# Substitutions in a minibinder against a bacterial rhodanese-like protein

The target is a bacterial rhodanese-like domain-containing protein, possibly a single domain of it. The site combines an exposed strand near its N terminus, a neighbouring helical surface with hydrophobic and acidic side chains, and several arginines to one side.

Target sequence: MNFVKNLTLSQVNSMIETLIQEMNLDQVYQAFQTPPENTVFLDIRRPEEWAEGVIPGAETIRLNNLNQVLEKLDKSKTYIVICRSGFRSEIACQEMAEAGFKNLFNFADGMLAWYEKGYPTAQVNT

Starting binder, 81 residues: MIYENKKYMVELISSYYEFDEDGKYATLYFYLSLYDKNDPNDREEFLVEVDKPYDPYDPDYVEDIFIYLAKRLIKAKAREQ

Modelled complex:
Amino acid sequence: MNFVKNLTLSQVNSMIETLIQEMNLDQVYQAFQTPPENTVFLDIRRPEEWAEGVIPGAETIRLNNLNQVLEKLDKSKTYIVICRSGFRSEIACQEMAEAGFKNLFNFADGMLAWYEKGYPTAQVNT
Amino acid sequence: MIYENKKYMVELISSYYEFDEDGKYATLYFYLSLYDKNDPNDREEFLVEVDKPYDPYDPDYVEDIFIYLAKRLIKAKAREQ
Repeated sequence: MNFVKNLTLSQVNSMIETLIQEMNLDQVYQAFQTPPENTVFLDIRRPEEWAEGVIPGAETIRLNNLNQVLEKLDKSKTYIVICRSGFRSEIACQEMAEAGFKNLFNFADGMLAWYEKGYPTAQVNT
Repeated sequence: MIYENKKYMVELISSYYEFDEDGKYATLYFYLSLYDKNDPNDREEFLVEVDKPYDPYDPDYVEDIFIYLAKRLIKAKAREQ
């Protein structure tokens, strides 16, 4: 007889220790205004989401393609990983951490918060 | 929807929304099955509650959330040995 285990997202998140730090909107905006050395803003959303605008200067690599290009990324850099609500970007951070990336920040508030605040955006070149 | 590695299988049995009274937040439920492929009759089942702002512009991230949940459940299971 199988029993259904009731979990929250917070409980699932805590099952595995990670080296991932979180940044809120104010912290990400401060980093945007005064970018730390060797820091990359990495937008992992889908291409149709980039059309609404990305953080200016952000690198764009959709989540489904990330594993294919991890070896090409500079693991010594700091990555601020971005999605719409912070959830997919946490997935991306976990993938990158398992691949040996050491300086990972998840934008916990996501582009939803960025858009709501009216902060600057740029269009993605194709 | 299925996520697997060499040893474990995770199946998305169903997912659905439940909205709060304001319509501003939705609870998304994922009903998942996890089992060792060598013992497919011994399945663990999970109902995972995901609170998040409702977002009509991102209807496809159910797959992204499922993959995330599946990976963590597999890793947690593997650590139990």

Below, target residues are labelled as such, and all others belong to the binder. Initially, the binder's fourth strand pairs with the backbone of target Lys5, Leu7 and Leu9. Its helix covers target Val12, Met15, Ile16, Phe87 and Ile91 and forms salt bridges with target Glu95 and Glu98, while its aspartates meet target Arg46, Arg84 and Arg88. All structures and binding outcomes here come from prediction, not measurement.

Trial 1. With R43V, the binder is predicted to grip the target about as well as before. Arg43, on the pairing strand, only grazes target Asn2, and valine does likewise, so little seems to be at stake. The starting design remains the running best.

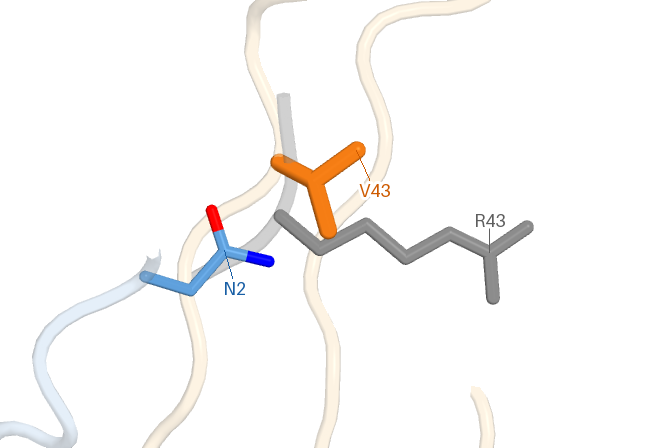
R43V beside target Asn2, with the old side chain gray, the new one orange and the target blue. In every panel, a dashed line is a polar contact in that particular model; the description keeps to bonds found in a majority of the models.

Trial 2. Under E49T+K71R, the modelled interface becomes stronger, and both substitutions are kept. Thr49 preserves the backbone hydrogen bonds to target Leu7 and Leu9. On the helix, Lys71 pairs with target Glu95, whereas the longer arginine reaches target Glu98 and hydrogen-bonds to target Gln94. That may explain the gain, but neither change is tested alone.

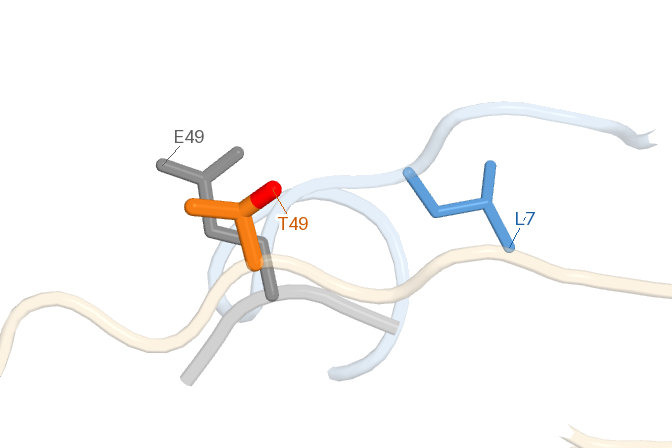
E49T beside target Leu7.

Trial 3. The Y61G variant should bind less tightly than the running best, and is dropped. Tyr61 only brushes target Ser85, and glycine makes no steady contact. On the strand, Asp51 gains contacts, but Val50 leaves target Leu9. Flexible glycine may loosen the helix and shift the binder.

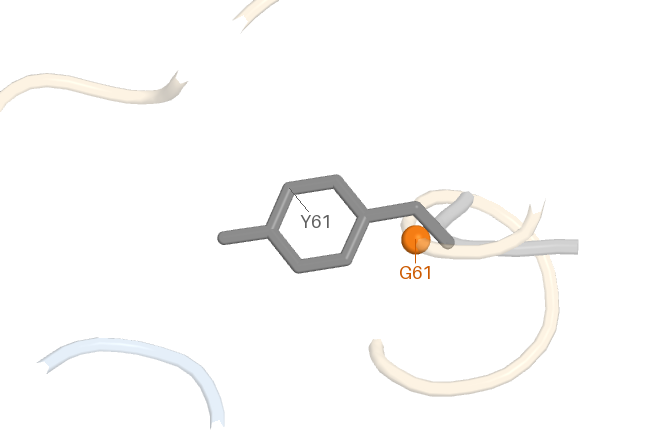
Y61G, with the old binder laid onto the new pose and no target residue near enough to draw.

Trial 4. Assessed with R43H+L47H+D55N+D58L, the binder is predicted to underperform the running best. The two strand histidines add hydrogen bonds to target Asn2 and Asn6, but the loop sheds two negative charges, and Asp60 loses its salt bridge to target Arg46. A less acidic loop may suit the nearby arginines poorly. None of the four is kept.

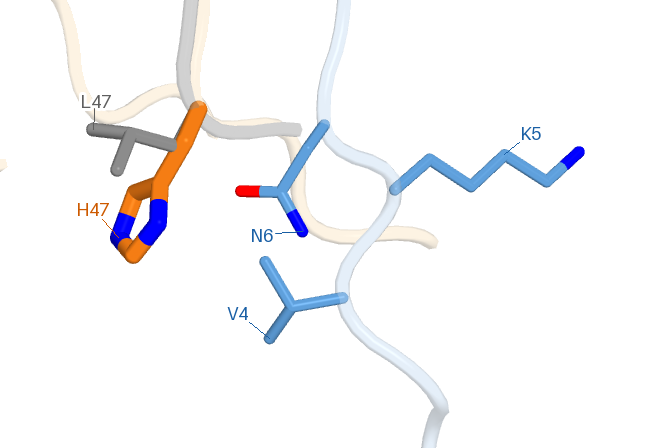
L47H with target Val4, Lys5 and Asn6.

Trial 5. In the presence of R71E, predicted binding appears greatly diminished. The variant cannot be placed reliably on the target, so its contacts are unknown. Arg71 pairs with target Glu98, and reversing its charge probably turns attraction into repulsion. Arginine stays.

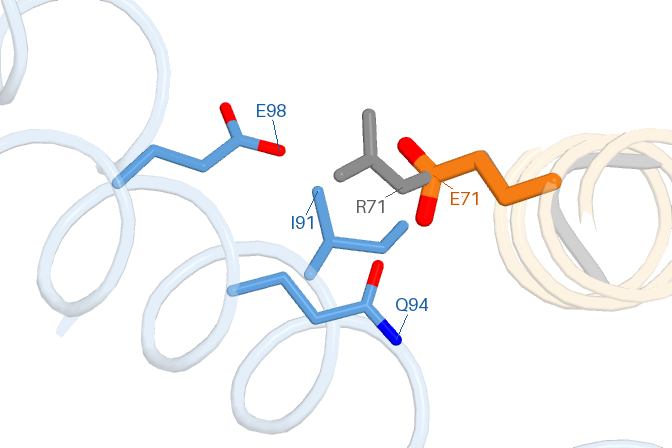
R71E laid onto the earlier design's pose, with target Ile91, Gln94 and Glu98.

Trial 6. Our model estimates that Y68N+R79P sharply diminishes binding, and the pair is discarded. No trustworthy arrangement of the complex emerges. Asparagine is probably too small to replace Tyr68 against target Leu9, Asn13, Phe87 and Glu90, while proline may disturb the helix end, where Arg79 makes only light contact. Either could be responsible.

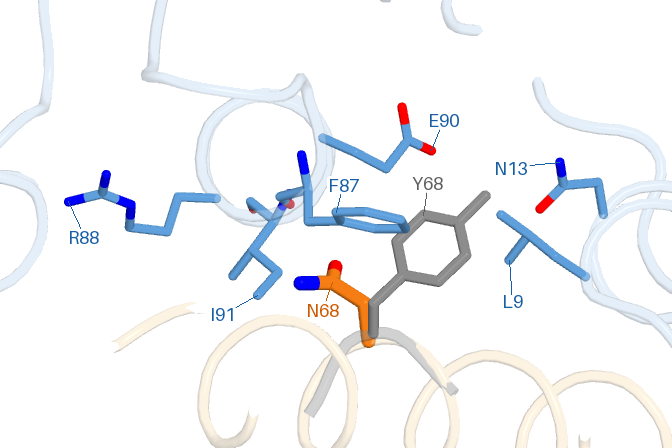
Y68N laid onto the earlier design's pose, with target Leu9, Asn13, Phe87, Arg88, Glu90 and Ile91.

Trial 7. With D64Y, the binder is expected to grip the target better. This helix position trades a salt bridge with target Arg88 for packing against target Leu63 and Ile91, a hydrophobic patch that plausibly suits a ring. Target Arg88 finds new partners in Asp55 and Tyr61. Tyr64 is carried forward.

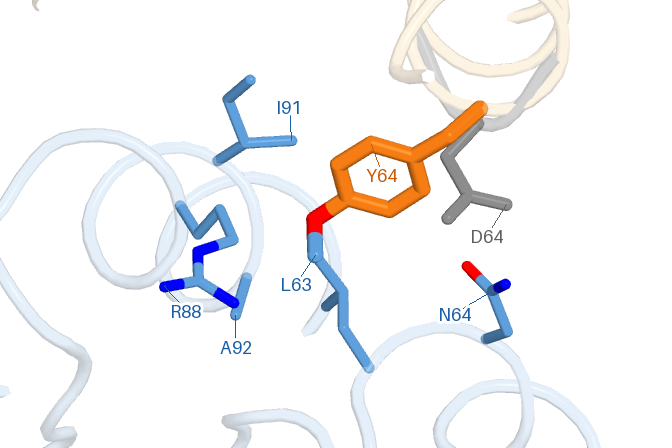
D64Y, with the old binder laid onto the new pose, near target Leu63, Arg88 and Ile91.

Trial 8. Under D60E+Y68H, the computed interface strengthens, and both are retained. Asp60 has no steady partner at this stage, but the longer glutamate reaches target Arg46. His68 gives up tyrosine's contact with target Leu9, keeps the hydrogen bond to target Asn13, and adds others to target Gln94 and Glu95. Either set of polar contacts could supply the gain.

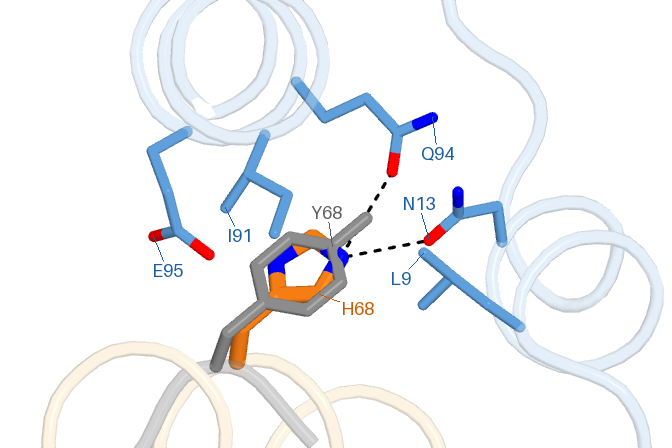
Y68H among target Leu9, Asn13, Ile91, Gln94 and Glu95.

Trial 9. The L47D variant should bind about as well as the running best. Residue 47 holds target Lys5 and Leu7 through backbone hydrogen bonds, which aspartate also makes. This probably explains why such different chemistry is tolerated. Leucine remains.

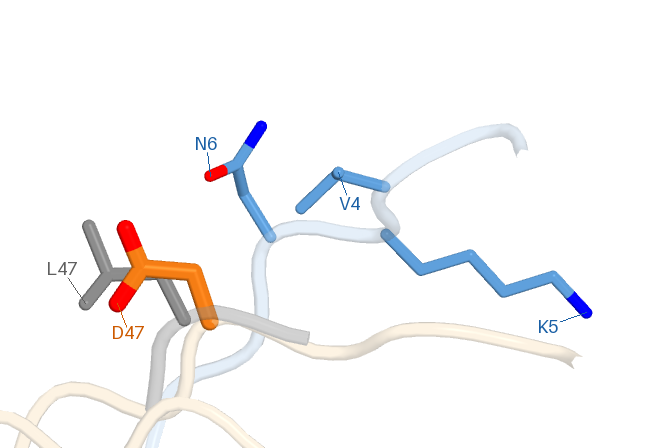
L47D with target Val4, Lys5 and Asn6.

Trial 10. Assessed with L47D+K52M, the modelled binder performs like the running best, which is unchanged. Strand pairing survives, and Met52 rests against target Phe87 as lysine does. Target Arg46 exchanges Glu60 for Asp58 as its partner, so gains and losses may cancel.

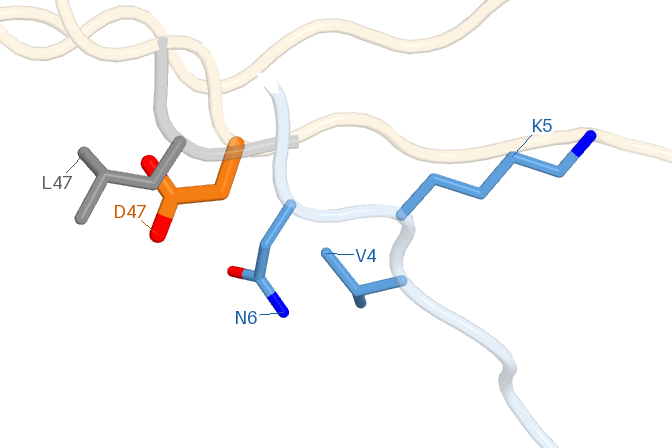
L47D in the double variant, with target Val4, Lys5 and Asn6.

Trial 11. In the presence of P53N, computed binding appears diminished. Pro53, late in the pairing strand, lies against target Ser85, whereas asparagine merely skims target Phe87. Despite gains elsewhere, Lys52 loses its packing on target Phe87 and Tyr54 its backbone hydrogen bond to target Arg84. Proline, which stays, may hold this stretch in shape.

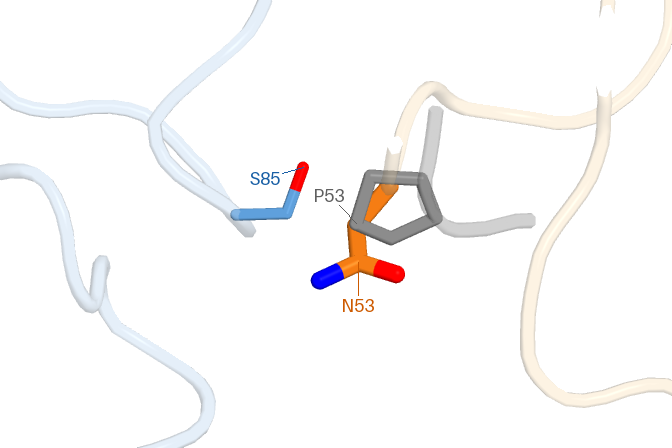
P53N beside target Ser85.

Trial 12. Our model estimates that K52M alone reduces binding, so it is not adopted. Methionine here has less contact with target Phe87 than lysine does, and Tyr57 and Tyr61 come away from target Arg46 and Leu63, respectively. The contacts do not clearly explain why it fares differently alongside L47D.

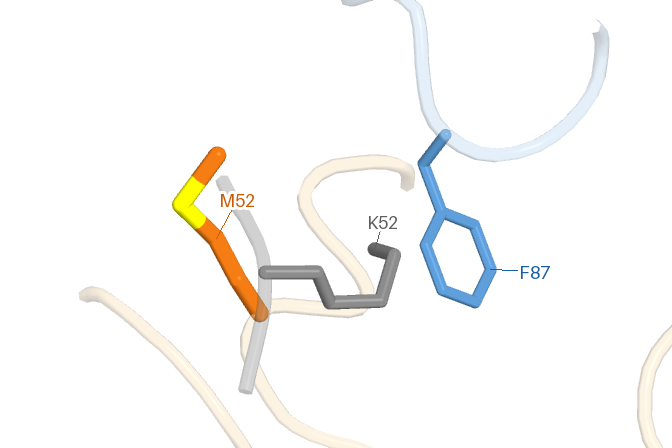
K52M beside target Phe87.

Trial 13. With K7N+D51E+K52M+R72K, the binder is predicted to grip better, and all four carry forward. On the helix, Lys72 keeps arginine's partners and adds hydrogen bonds to the backbone of target Asn13 and Ile16. Loop residue 7 has no steady contact either way, while Glu51 grazes target Phe87 and Met52 sits against it. Lys72 is a plausible contributor, but its effect is not isolated.

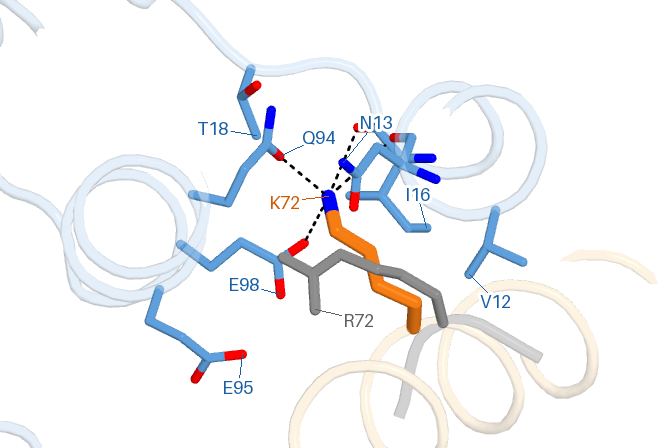
R72K among target Val12, Asn13, Ile16, Gln94 and Glu98.

Trial 14. Under F46I+Y64W, the predicted interface becomes neither stronger nor weaker. Ile46 covers target Lys5 and Leu7 as phenylalanine does, and Trp64 retains target Leu63 and Ile91 while adding target Arg88. The hydrophobic packing seems largely conserved, and neither change is adopted.

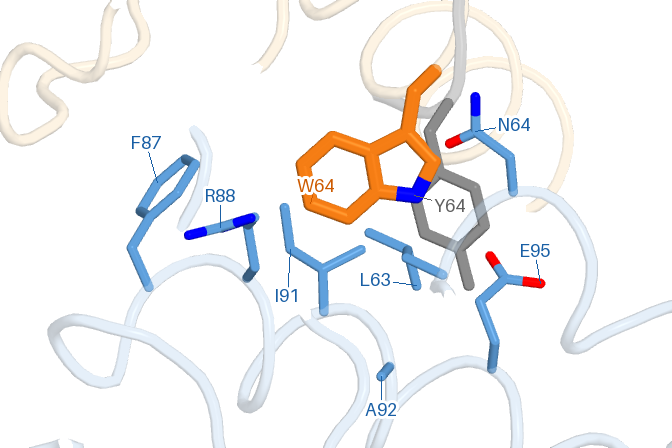
Y64W near target Leu63, Phe87, Arg88 and Ile91.

Trial 15. The P56D variant should bind more tightly than the running best, and replaces it. Pro56 has no steady contact, but aspartate at this loop position forms salt bridges with target Arg84 and Arg88 and a hydrogen bond with target Ser85. This charge match apparently outweighs losses such as the bridge from Asp55 to target Arg88.

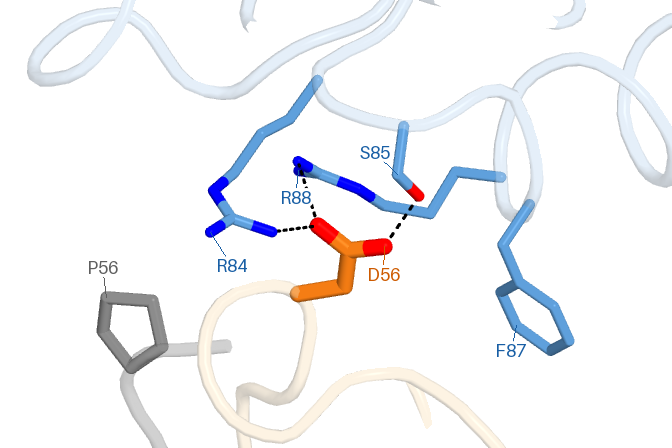
P56D, with the old binder laid onto the new pose, near target Arg84, Ser85, Phe87 and Arg88.

Trial 16. Assessed with M52I+L69D, the binder is predicted to fall far short of the running best. Ile52 still meets target Phe87, but the packing of Leu69 against target Val12 gives way to glancing contact. Placing a charge beside hydrophobic target Leu9 and Val12 is the likelier cost, though it is not tested separately. Both are dropped.

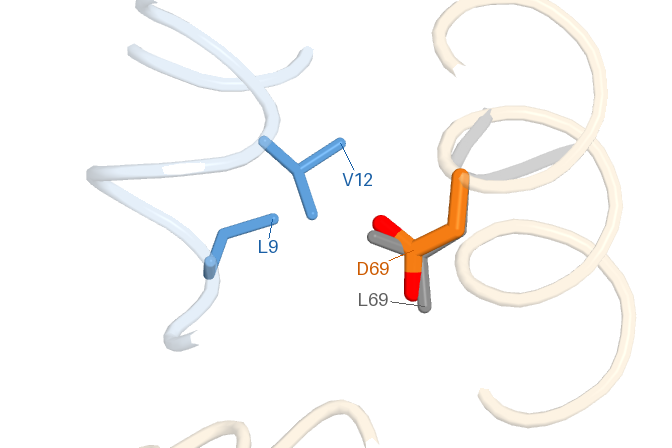
L69D beside target Leu9 and Val12.

Trial 17. In the presence of Y64W+R79I, modelled binding appears weaker, so neither is kept. Tyr64 by now hydrogen-bonds to target Asn67 and also touches target Asn64 and Glu95; tryptophan loses these contacts. Ile79 scarcely reaches target Ile16, which Arg79 lies against. Since Y64W is tolerated in trial 14, the cost may reflect tyrosine's newer contacts, the loss of Arg79, or both.

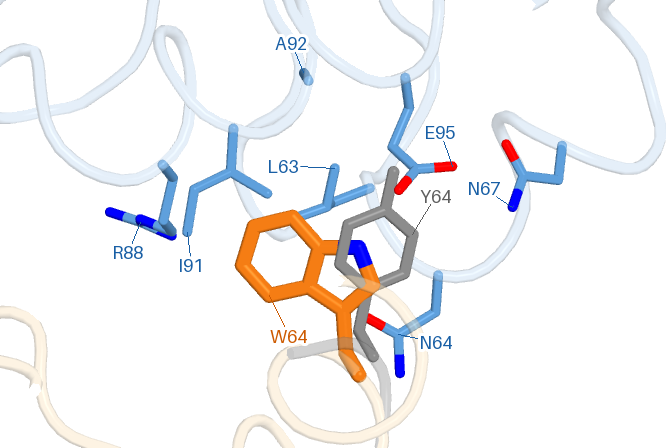
Y64W near target Leu63, Asn64, Asn67, Arg88, Ile91 and Glu95.

Trial 18. Our model estimates that R43Y+F46L+L47V+R71L greatly diminishes binding, and the set is rejected. Val47 maintains strand pairing, but position 43 loses target Asn2, position 46 loses target Leu7, and Leu71 cannot form arginine's salt bridge with target Glu95. The lost positive charge echoes trial 5, although the strand changes may share the blame.

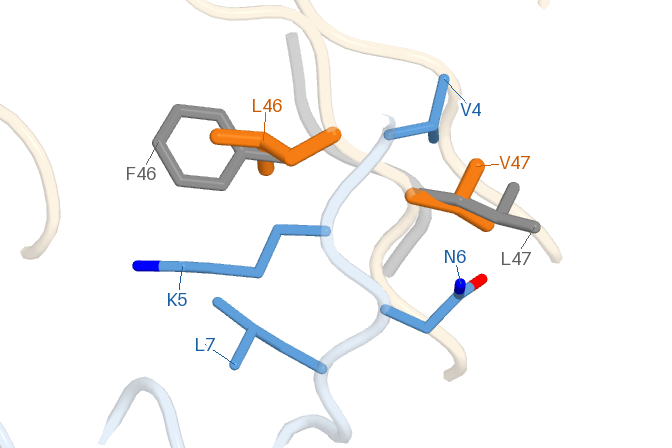
F46L+L47V with target Val4, Lys5, Asn6 and Leu7.

Trial 19. With Y31M, the binder's predicted grip is about the same. Both side chains reach from the third strand to target Val4, suggesting that this contact needs no aromatic ring. Tyr31 stays.

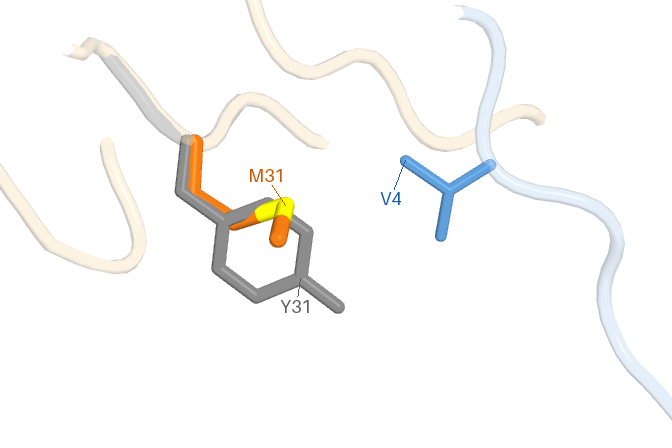
Y31M beside target Val4.

The overall best is the design from trial 15, carrying K7N+E49T+D51E+K52M+P56D+D60E+D64Y+Y68H+K71R+R72K. It is predicted to bind far better than the start, with a confidently modelled interface.

Final sequence: MIYENKNYMVELISSYYEFDEDGKYATLYFYLSLYDKNDPNDREEFLVTVEMPYDDYDPEYVEYIFIHLARKLIKAKAREQ

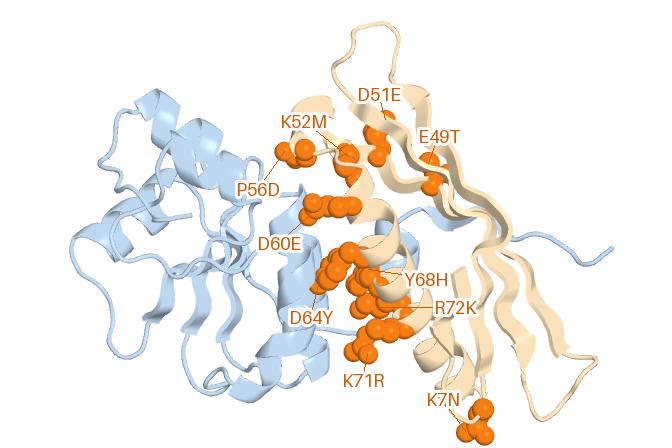
The final complex, with the target pale blue, the binder pale orange and side chains that differ from the start as orange spheres.

Against this target, the predictions favor a strand whose backbone at positions 45, 47 and 49 pairs with target Lys5, Leu7 and Leu9. The side chain at 47 can vary, while a hydrophobic residue at 46 covers target Leu7. They favor proline at 53, followed by an acidic loop facing the target's arginines, with the clearest evidence for Asp56 between target Arg84 and Arg88.

Along the helix, they favor retaining Tyr61, placing an aromatic ring at 64 over target Leu63 and Ile91, and keeping hydrophobic Leu69 against target Val12. The best design also has a hydrogen-bonding ring at 68 and positive side chains at 71, 72 and 75 facing target Glu95 and Glu98. Single substitutions argue against glycine at 61, asparagine at 53, methionine at 52 on its own and, most strongly, glutamate at 71. Combined substitutions suggest, less certainly, avoiding a less acidic loop, asparagine at 68, aspartate at 69, leucine at 71 and proline at 79.